Side-chain chemistry at a nanobody interface with a YheE family protein

A surface that mixes exposed hydrophobic side chains with charged and polar groups poses a double problem: a binder must cover the former while compensating the latter for the water they lose. The site examined here, on a YheE family protein from Bacillaceae, spread such a mixture across strands, loops and a helical face. Nanobody candidates carrying one mutation each were compared with the reference, meaning the best design up to that point. All structures and all changes in binding were computed predictions, and none was checked by experiment.

Target sequence: MLVHFQYKPLSVHGRKQKWSFSCYFEGRFVAGTYHYDGSILWQNAPHDINKQLQLEKSIHDLMLYHVYEAEQHI

Starting nanobody: EVQLVESGGGVVQPGGSLRLSCAASGFTFSFATMYWYRQAAGIERELIASINGNGSTNYVDSVKGRFTISRDNSENTMYLQMNSLRAEDTGLYYCAKMNFNPELGRFRSDELFYWGQGTLVTVSS

The predicted pose of the binder on its target:
């Protein structure tokens, strides 16, 4: 499962913000860059196509919850 | 906004080859993982291949060794080279990208992908 999700903003240009993210998935470290348009640039991703798809869905949900929905509630 | 347009489908005999293209626009293509799905008549769309922005690829077992996914980030285009085609490969082939725009607020899980219109591949004797 996905644990220890971490993210931090990179250089900011308003609507072009990017975040680095990392977590552990099934005991393996994974990392990448989340783009403001929802695209993910993987640095280290799962080798299984279905597991990568599942992980991408989870990362989108975490970014929505922690970054976008939290900002709306503040 | 996001547009995905597949091409290259056609009619081919078993054992033949086709190359599909997916022209993309409206997002940062070089960052995105891109997917190929296919759909035979009467069944749900089936994930068959993916390619990350860094060029790494993944395949389902049924197409490994026969299909090759690739991308050209300078042309915003993804490809699927299909070799050793079989009758069971017949169907509509879609390119896909996750449908997530965090600037629009909440994301509904039932809208996970942007899809193209599909390109038809028919493998028949």
């Amino acid at each position: 499962m996905l644990v220890h999700f971490q993210y931090k903003p990179l250089s900011v240009h308003g609507r072009k913000q990017k975040w680095s993210f990392s977590c552990y998935f099934e005991g393996r470290f994974v990392a990448g860059t989340y783009h403001y348009d929802g695209s993910i640039l993987w640095q280290n991703a799962p080798h299984d196509i279905n597991k990568q798809l599942q992980l991408e869905k989870s990362i989108h949900d975490l970014m929505l919850y922690h970054v976008y929905e939290a900002e709306q509630h503040i | 906004e996001v547009q995905l347009v597949e091409s290259g489908g056609g009619v081919v005999q078993p054992g033949g080859s086709l190359r599909l293209s997916c022209a993309a626009s409206g997002f940062t293509f070089s960052f995105a993982t891109m997917y190929w799905y296919r759909q035979a008549a009467g069944i749900e769309r089936e994930l068959i291949a993916s390619i990350n922005g860094n060029g790494s690829t993944n395949y389902v077992d049924s197409v490994k060794g026969r299909f090759t996914i690739s991308r050209d980030n300078s042309e915003n285009t993804m490809y699927l080279q299909m070799n050793s085609l079989r009758a069971e490969d017949t169907g509509l082939y879609y390119c896909a990208k996750m449908n997530f725009n965090p600037e629009l607020g909440r994301f509904r899980s039932d809208e996970l992908f942007y899809w193209g219109q599909g390109t038809l591949v028919t493998v028949s004797s």

Residues were numbered sequentially along each chain, without an antibody numbering scheme. In the starting model, the nanobody's CDR1 reached from target H35 and L41 to the helical residues L53 and E56. CDR2 lay against target W42, H47, I49 and Q52, while CDR3 followed the target's helical face from L53 to Y68.

The first candidate carried P102L, replacing a CDR3 proline that rested against target Y68. It scored level with the reference and was not retained. Leucine reached target W19, Y34, Y36, M63 and L64, and its backbone hydrogen-bonded to that of Y36. The loss of proline's rigidity may have offset this broader contact.

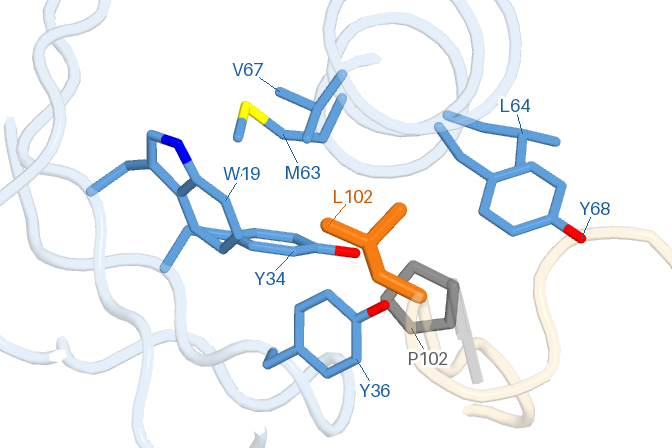
P102L near target W19, Y36, L64 and Y68, with the old side chain in gray, the new one in orange and target residues in blue. The close-ups each come from a single predicted structure, whose polar contacts are dashed; some don't hold up in repeat predictions, and the text doesn't count them.

P102K exchanged the same proline, with its contact to target Y68, for lysine. Again the modelled interface was essentially unchanged in quality, and proline stayed. Lysine lay against target Y36 and hydrogen-bonded to it, while binder F100 gained target D37 and G38. The position appeared to accept very different side chains without profiting from them.

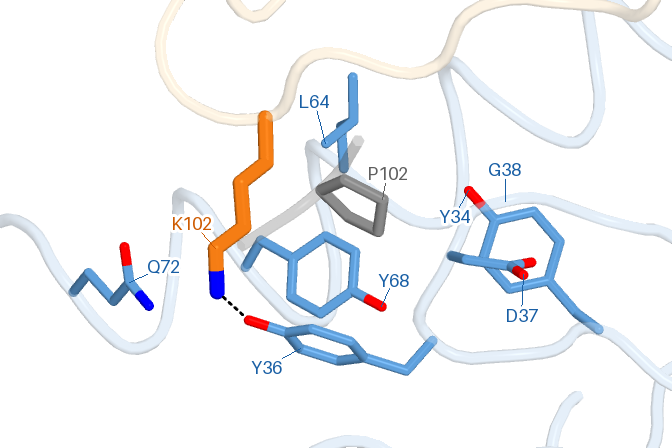
P102K with target Y36, D37, G38 and Y68.

In M98H, histidine replaced a CDR3 methionine that lay across target L53, E56, K57 and H60. This candidate scored below the reference. It could not be placed reliably on the target, so any explanation was tentative, but a rigid polar ring may have followed the helix less well than flexible methionine.

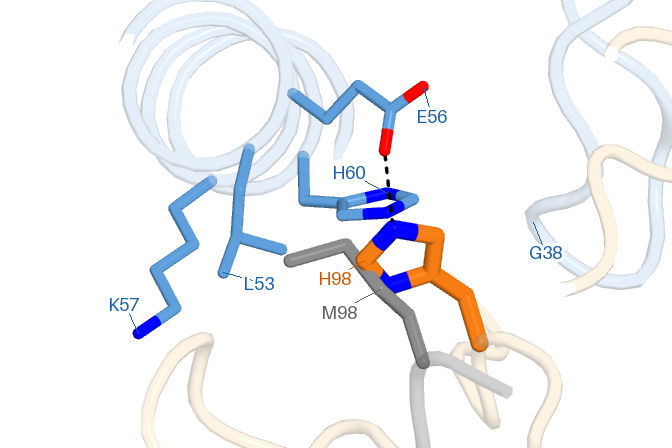
M98H beside target L53, E56, K57 and H60.

S109D put a negative charge at a CDR3 position where serine had no consistent contact with the target. The modelled interface improved, and the candidate became the reference. Aspartate only grazed target K57. Binder F100 gained target G38, while binder F31, N58 and M98 lost interactions with target L41, Q52 and K57, respectively. These shifts did not explain the gain, although longer-range attraction to the lysine was plausible.

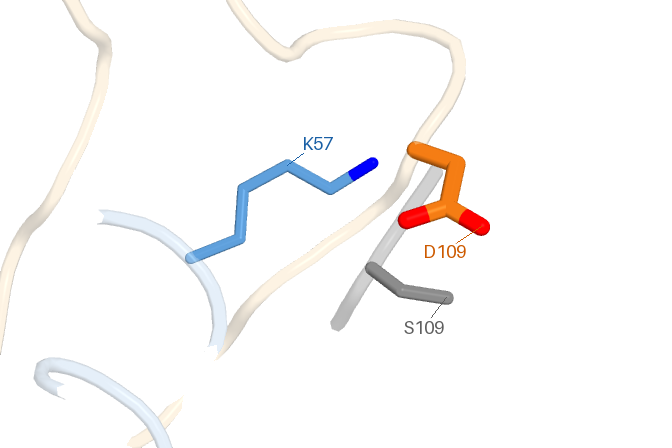
S109D and target K57.

The CDR2 serine that touched target I49 was changed to phenylalanine in S50F. The candidate fell far below the reference and yielded no dependable bound arrangement. A large, inflexible aromatic ring probably did not fit the space beside I49.

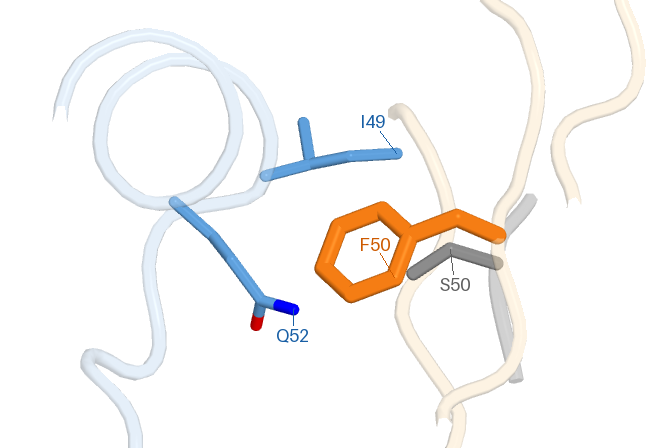
S50F with target I49 and Q52.

G105V added a branched side chain to a CDR3 glycine that only brushed target L64. The modelled interface deteriorated sharply, and the binder's placement became uncertain. Glycine can adopt backbone angles that valine disfavors, so the loop may have needed that freedom, or simply lacked room for a side chain.

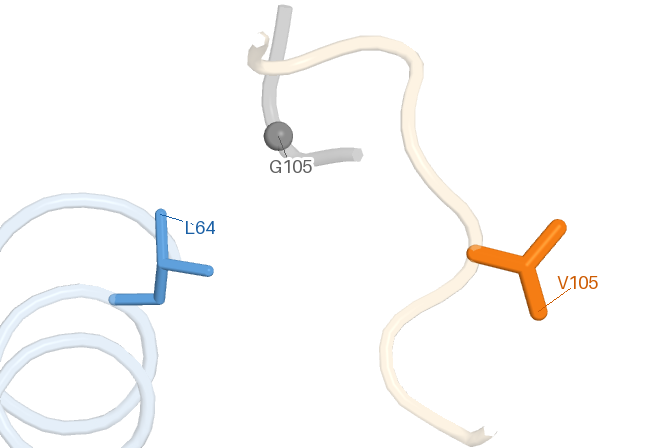
G105V overlaid on the reference pose, near target L64.

L112R introduced arginine where a CDR3 leucine leaned on target K57. It scored below the reference. Arginine nevertheless kept that contact and formed a salt bridge with target D61, while binder P102 lost target D37 and G38. The new ion pair may not have repaid the cost of placing a positive charge beside K57 and disturbing the loop.

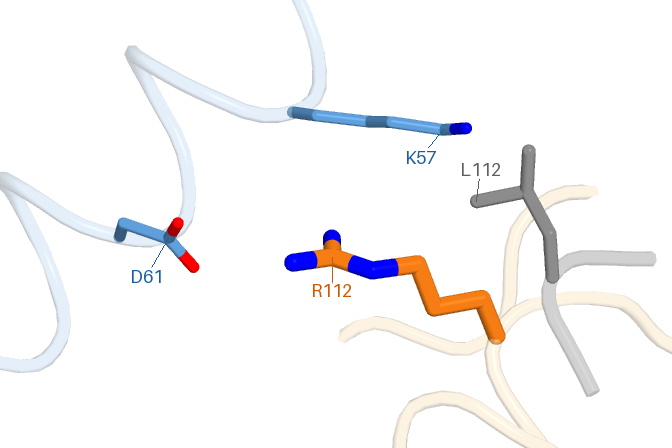
L112R with target K57 and D61.

In CDR1, Y35R replaced a tyrosine that contacted target L53 and hydrogen-bonded to target E56. The candidate scored above the reference and took its place, now carrying Y35R/S109D. Arginine formed a salt bridge with E56, although neither it nor binder L47 retained contact with target L53. Pairing the carboxylate with a full positive charge apparently outweighed the lost packing.

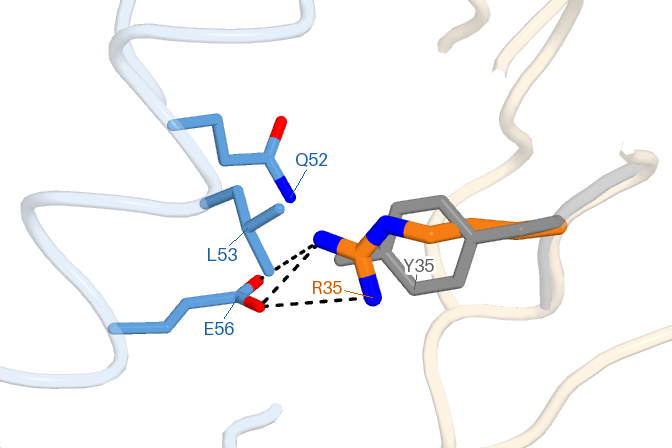
Y35R facing target Q52, L53 and E56.

N101K altered a CDR3 asparagine with only marginal contact to target D37 and H60. The result was comparable to the reference, which was kept. Lysine found no stable partner, and neighbouring binder F100 traded target E56 and K57 for Y34 and L64. A nearby aspartate was evidently not enough to make the added charge useful.

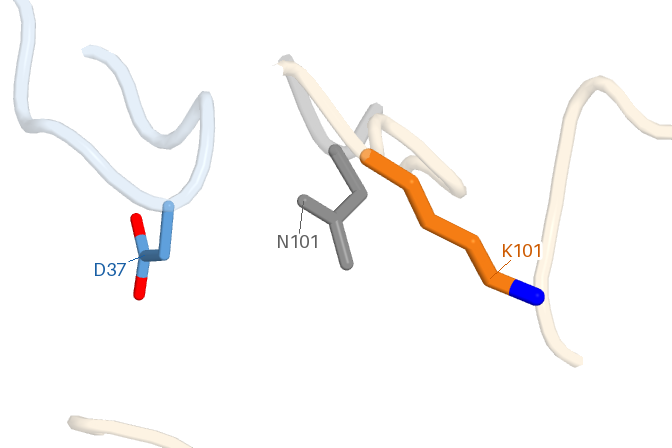
N101K and target D37.

N54M removed a CDR2 asparagine that hydrogen-bonded to the backbone of target W42. A large deterioration of the modelled interface followed, with no trustworthy binding geometry. Methionine's side chain cannot donate such a bond, which suggested that the amide helped fix CDR2 against the target strand.

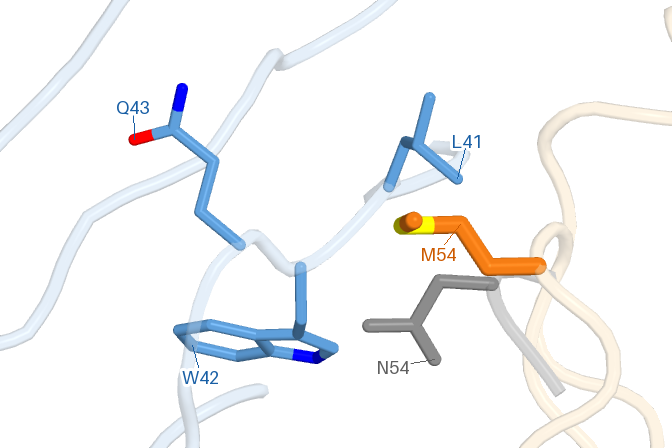
N54M alongside target L41, W42 and Q43.

F31T shortened a CDR1 residue whose ring touched target K18, H35 and L41. The modelled interface neither improved nor deteriorated appreciably, and phenylalanine was retained. Threonine still met H35 and L41, implying that the full ring and its reach to K18 contributed little.

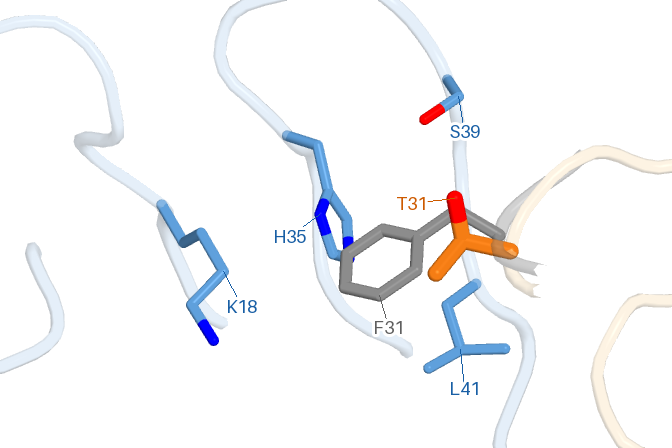
F31T among target K18, H35, S39 and L41.

Binder N52, in CDR2, rested on target W42 and hydrogen-bonded to target Q52 before it was shortened in N52S. This candidate scored far below the reference. Serine held neither interaction, and binder M98 and F100 lost some of their helix contacts. Although polar, serine was probably too short to span the gap that asparagine had filled.

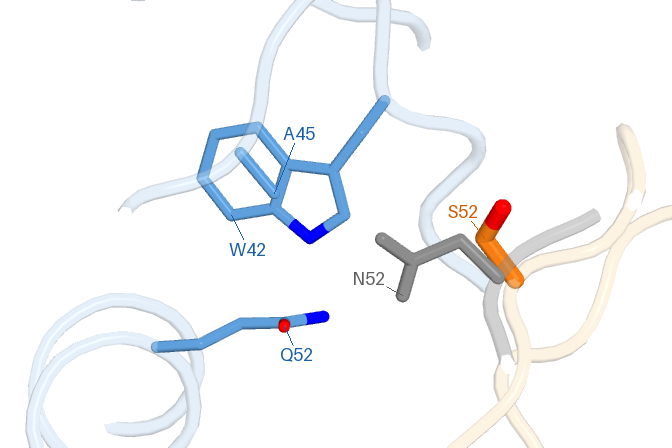
N52S with target W42, A45 and Q52.

F113E substituted glutamate for a CDR3 phenylalanine that covered target L53. The modelled interface deteriorated. Glutamate scarcely reached the leucine, and the salt bridge between binder R106 and target E69 disappeared. Gains elsewhere, including a hydrogen bond from binder T33 to target E56, did not compensate, consistent with L53 preferring a nonpolar partner.

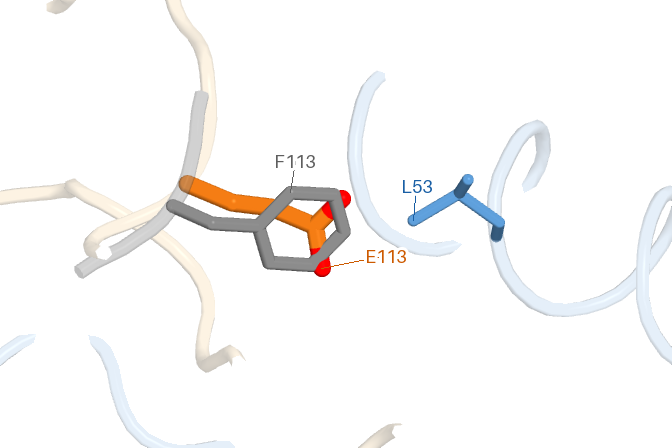
F113E and target L53.

N52D kept the size of the asparagine that engaged target W42 and Q52 but turned its amide into a carboxylate. The candidate scored below the reference. Aspartate touched target L41 instead, and binder N54 lost its bond to the target W42 backbone. Together with the larger penalty for serine, this suggested that both reach and a neutral amide mattered here.

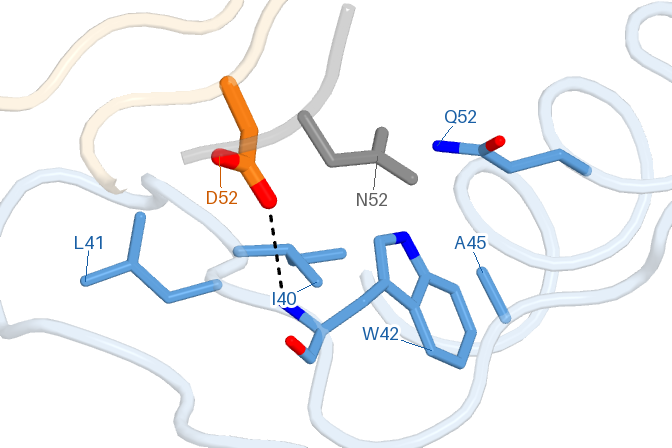
N52D near target L41, W42 and Q52.

With N54V, valine took the place of the asparagine bonded to the backbone of target W42. The modelled interface deteriorated severely, and no bound orientation could be assigned with confidence. Since a compact hydrophobic residue fared as poorly as the longer methionine, the missing hydrogen bond was a likelier cause than size alone.

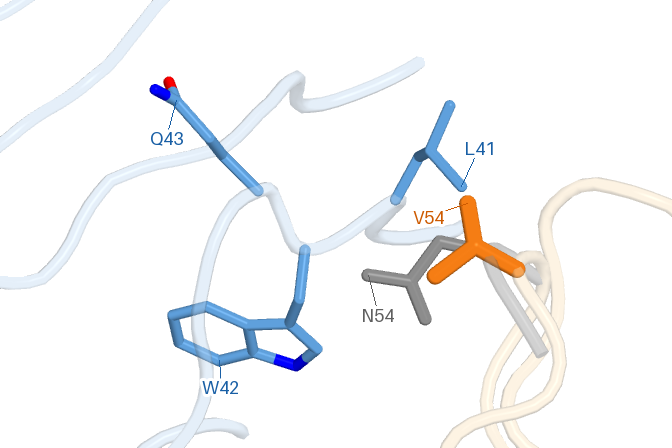
N54V alongside target L41, W42 and Q43.

Y59I replaced a CDR2 tyrosine that made only glancing contact with target I49. It scored on a par with the reference and was not carried forward. Isoleucine made no persistent contact with the target, as might be expected of a peripheral position.

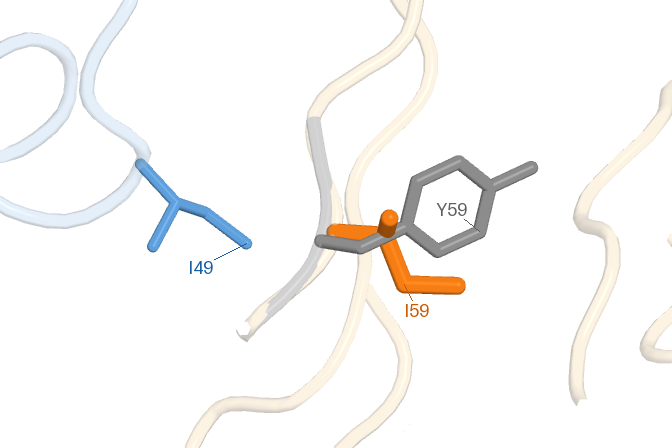
Y59I and target I49.

T33L enlarged a CDR1 threonine that, in the current reference, lightly touched target I40, W42, Q52 and E56. The candidate scored far below that reference. Leucine pressed against target Q52, and the hydrogen bonds from binder N52 to Q52 and from binder N54 to the target W42 backbone were lost. Binder S50 and N52 took over those respective partners, so the added bulk seemed to have forced a less favorable polar network.

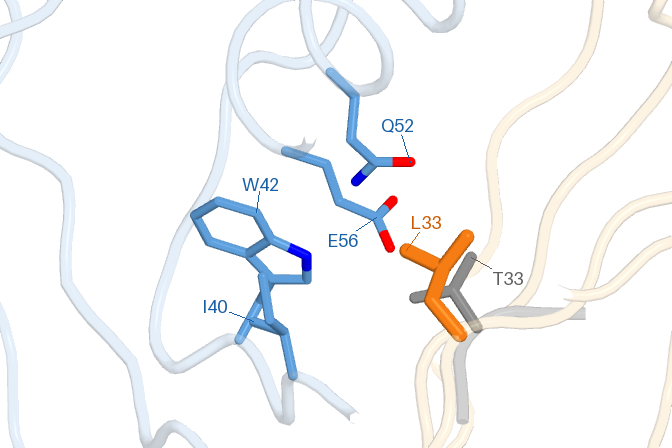
T33L among target I40, W42, Q52 and E56.

S50L put leucine in place of the CDR2 serine adjoining target I49. The modelled interface improved, and the mutation was kept. Leucine contacted both I49 and Q52 of the target, binder V60 also reached I49, and binder N58 hydrogen-bonded to the backbone of target H47. Being smaller and more adaptable than phenylalanine, leucine probably filled the space without crowding it.

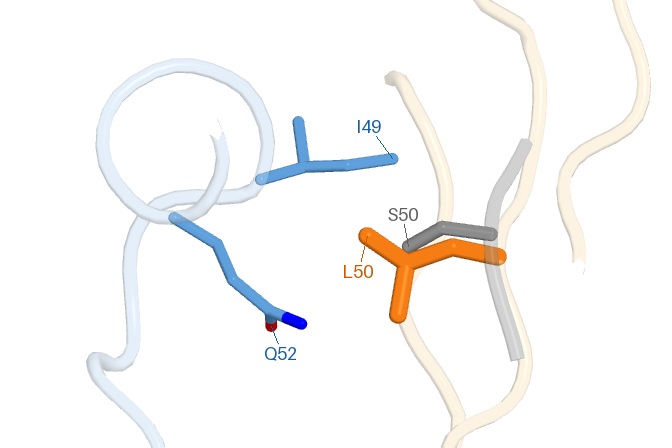
S50L with target I49 and Q52.

The best design in the series was therefore Y35R/S50L/S109D. It scored far above the starting nanobody, and its interface was predicted with confidence.

Final nanobody: EVQLVESGGGVVQPGGSLRLSCAASGFTFSFATMRWYRQAAGIERELIALINGNGSTNYVDSVKGRFTISRDNSENTMYLQMNSLRAEDTGLYYCAKMNFNPELGRFRDDELFYWGQGTLVTVSS

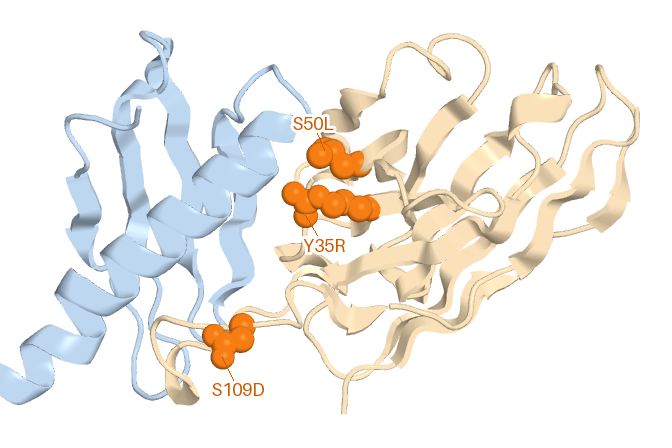
The final complex, with the target in pale blue, the binder in pale orange and the side chains that differ from the start as orange spheres.

Taken together, the predictions favored a binder with precise polar contacts flanked by fitted nonpolar ones. Asparagine was preferred at binder positions 52 and 54, where it bonded to target Q52 and the W42 backbone, and a small residue at binder position 33 appeared to leave room for this arrangement. Arginine at binder position 35 suited target E56, and leucine at position 50 suited target I49, which framework residues L47 and V60 of the binder also covered. Along the target's helical face, the models favored binder M98, L112 and F113 over the polar or charged replacements tried, together with glycine at 105 and aspartate at 109, near target K57.

The predictions argued against an aromatic ring at binder position 50, added bulk at 33 or 105, loss of either amide at 52 or 54, and charged residues in place of the packing on target L53 and K57. Binder positions 31, 59, 101 and 102 tolerated the substitutions examined but gained nothing from them. Extra contacts, even a salt bridge, did not by themselves raise predicted binding, and the favored design added complementary chemistry while keeping the hydrogen bonds of N52 and N54 in CDR2 intact.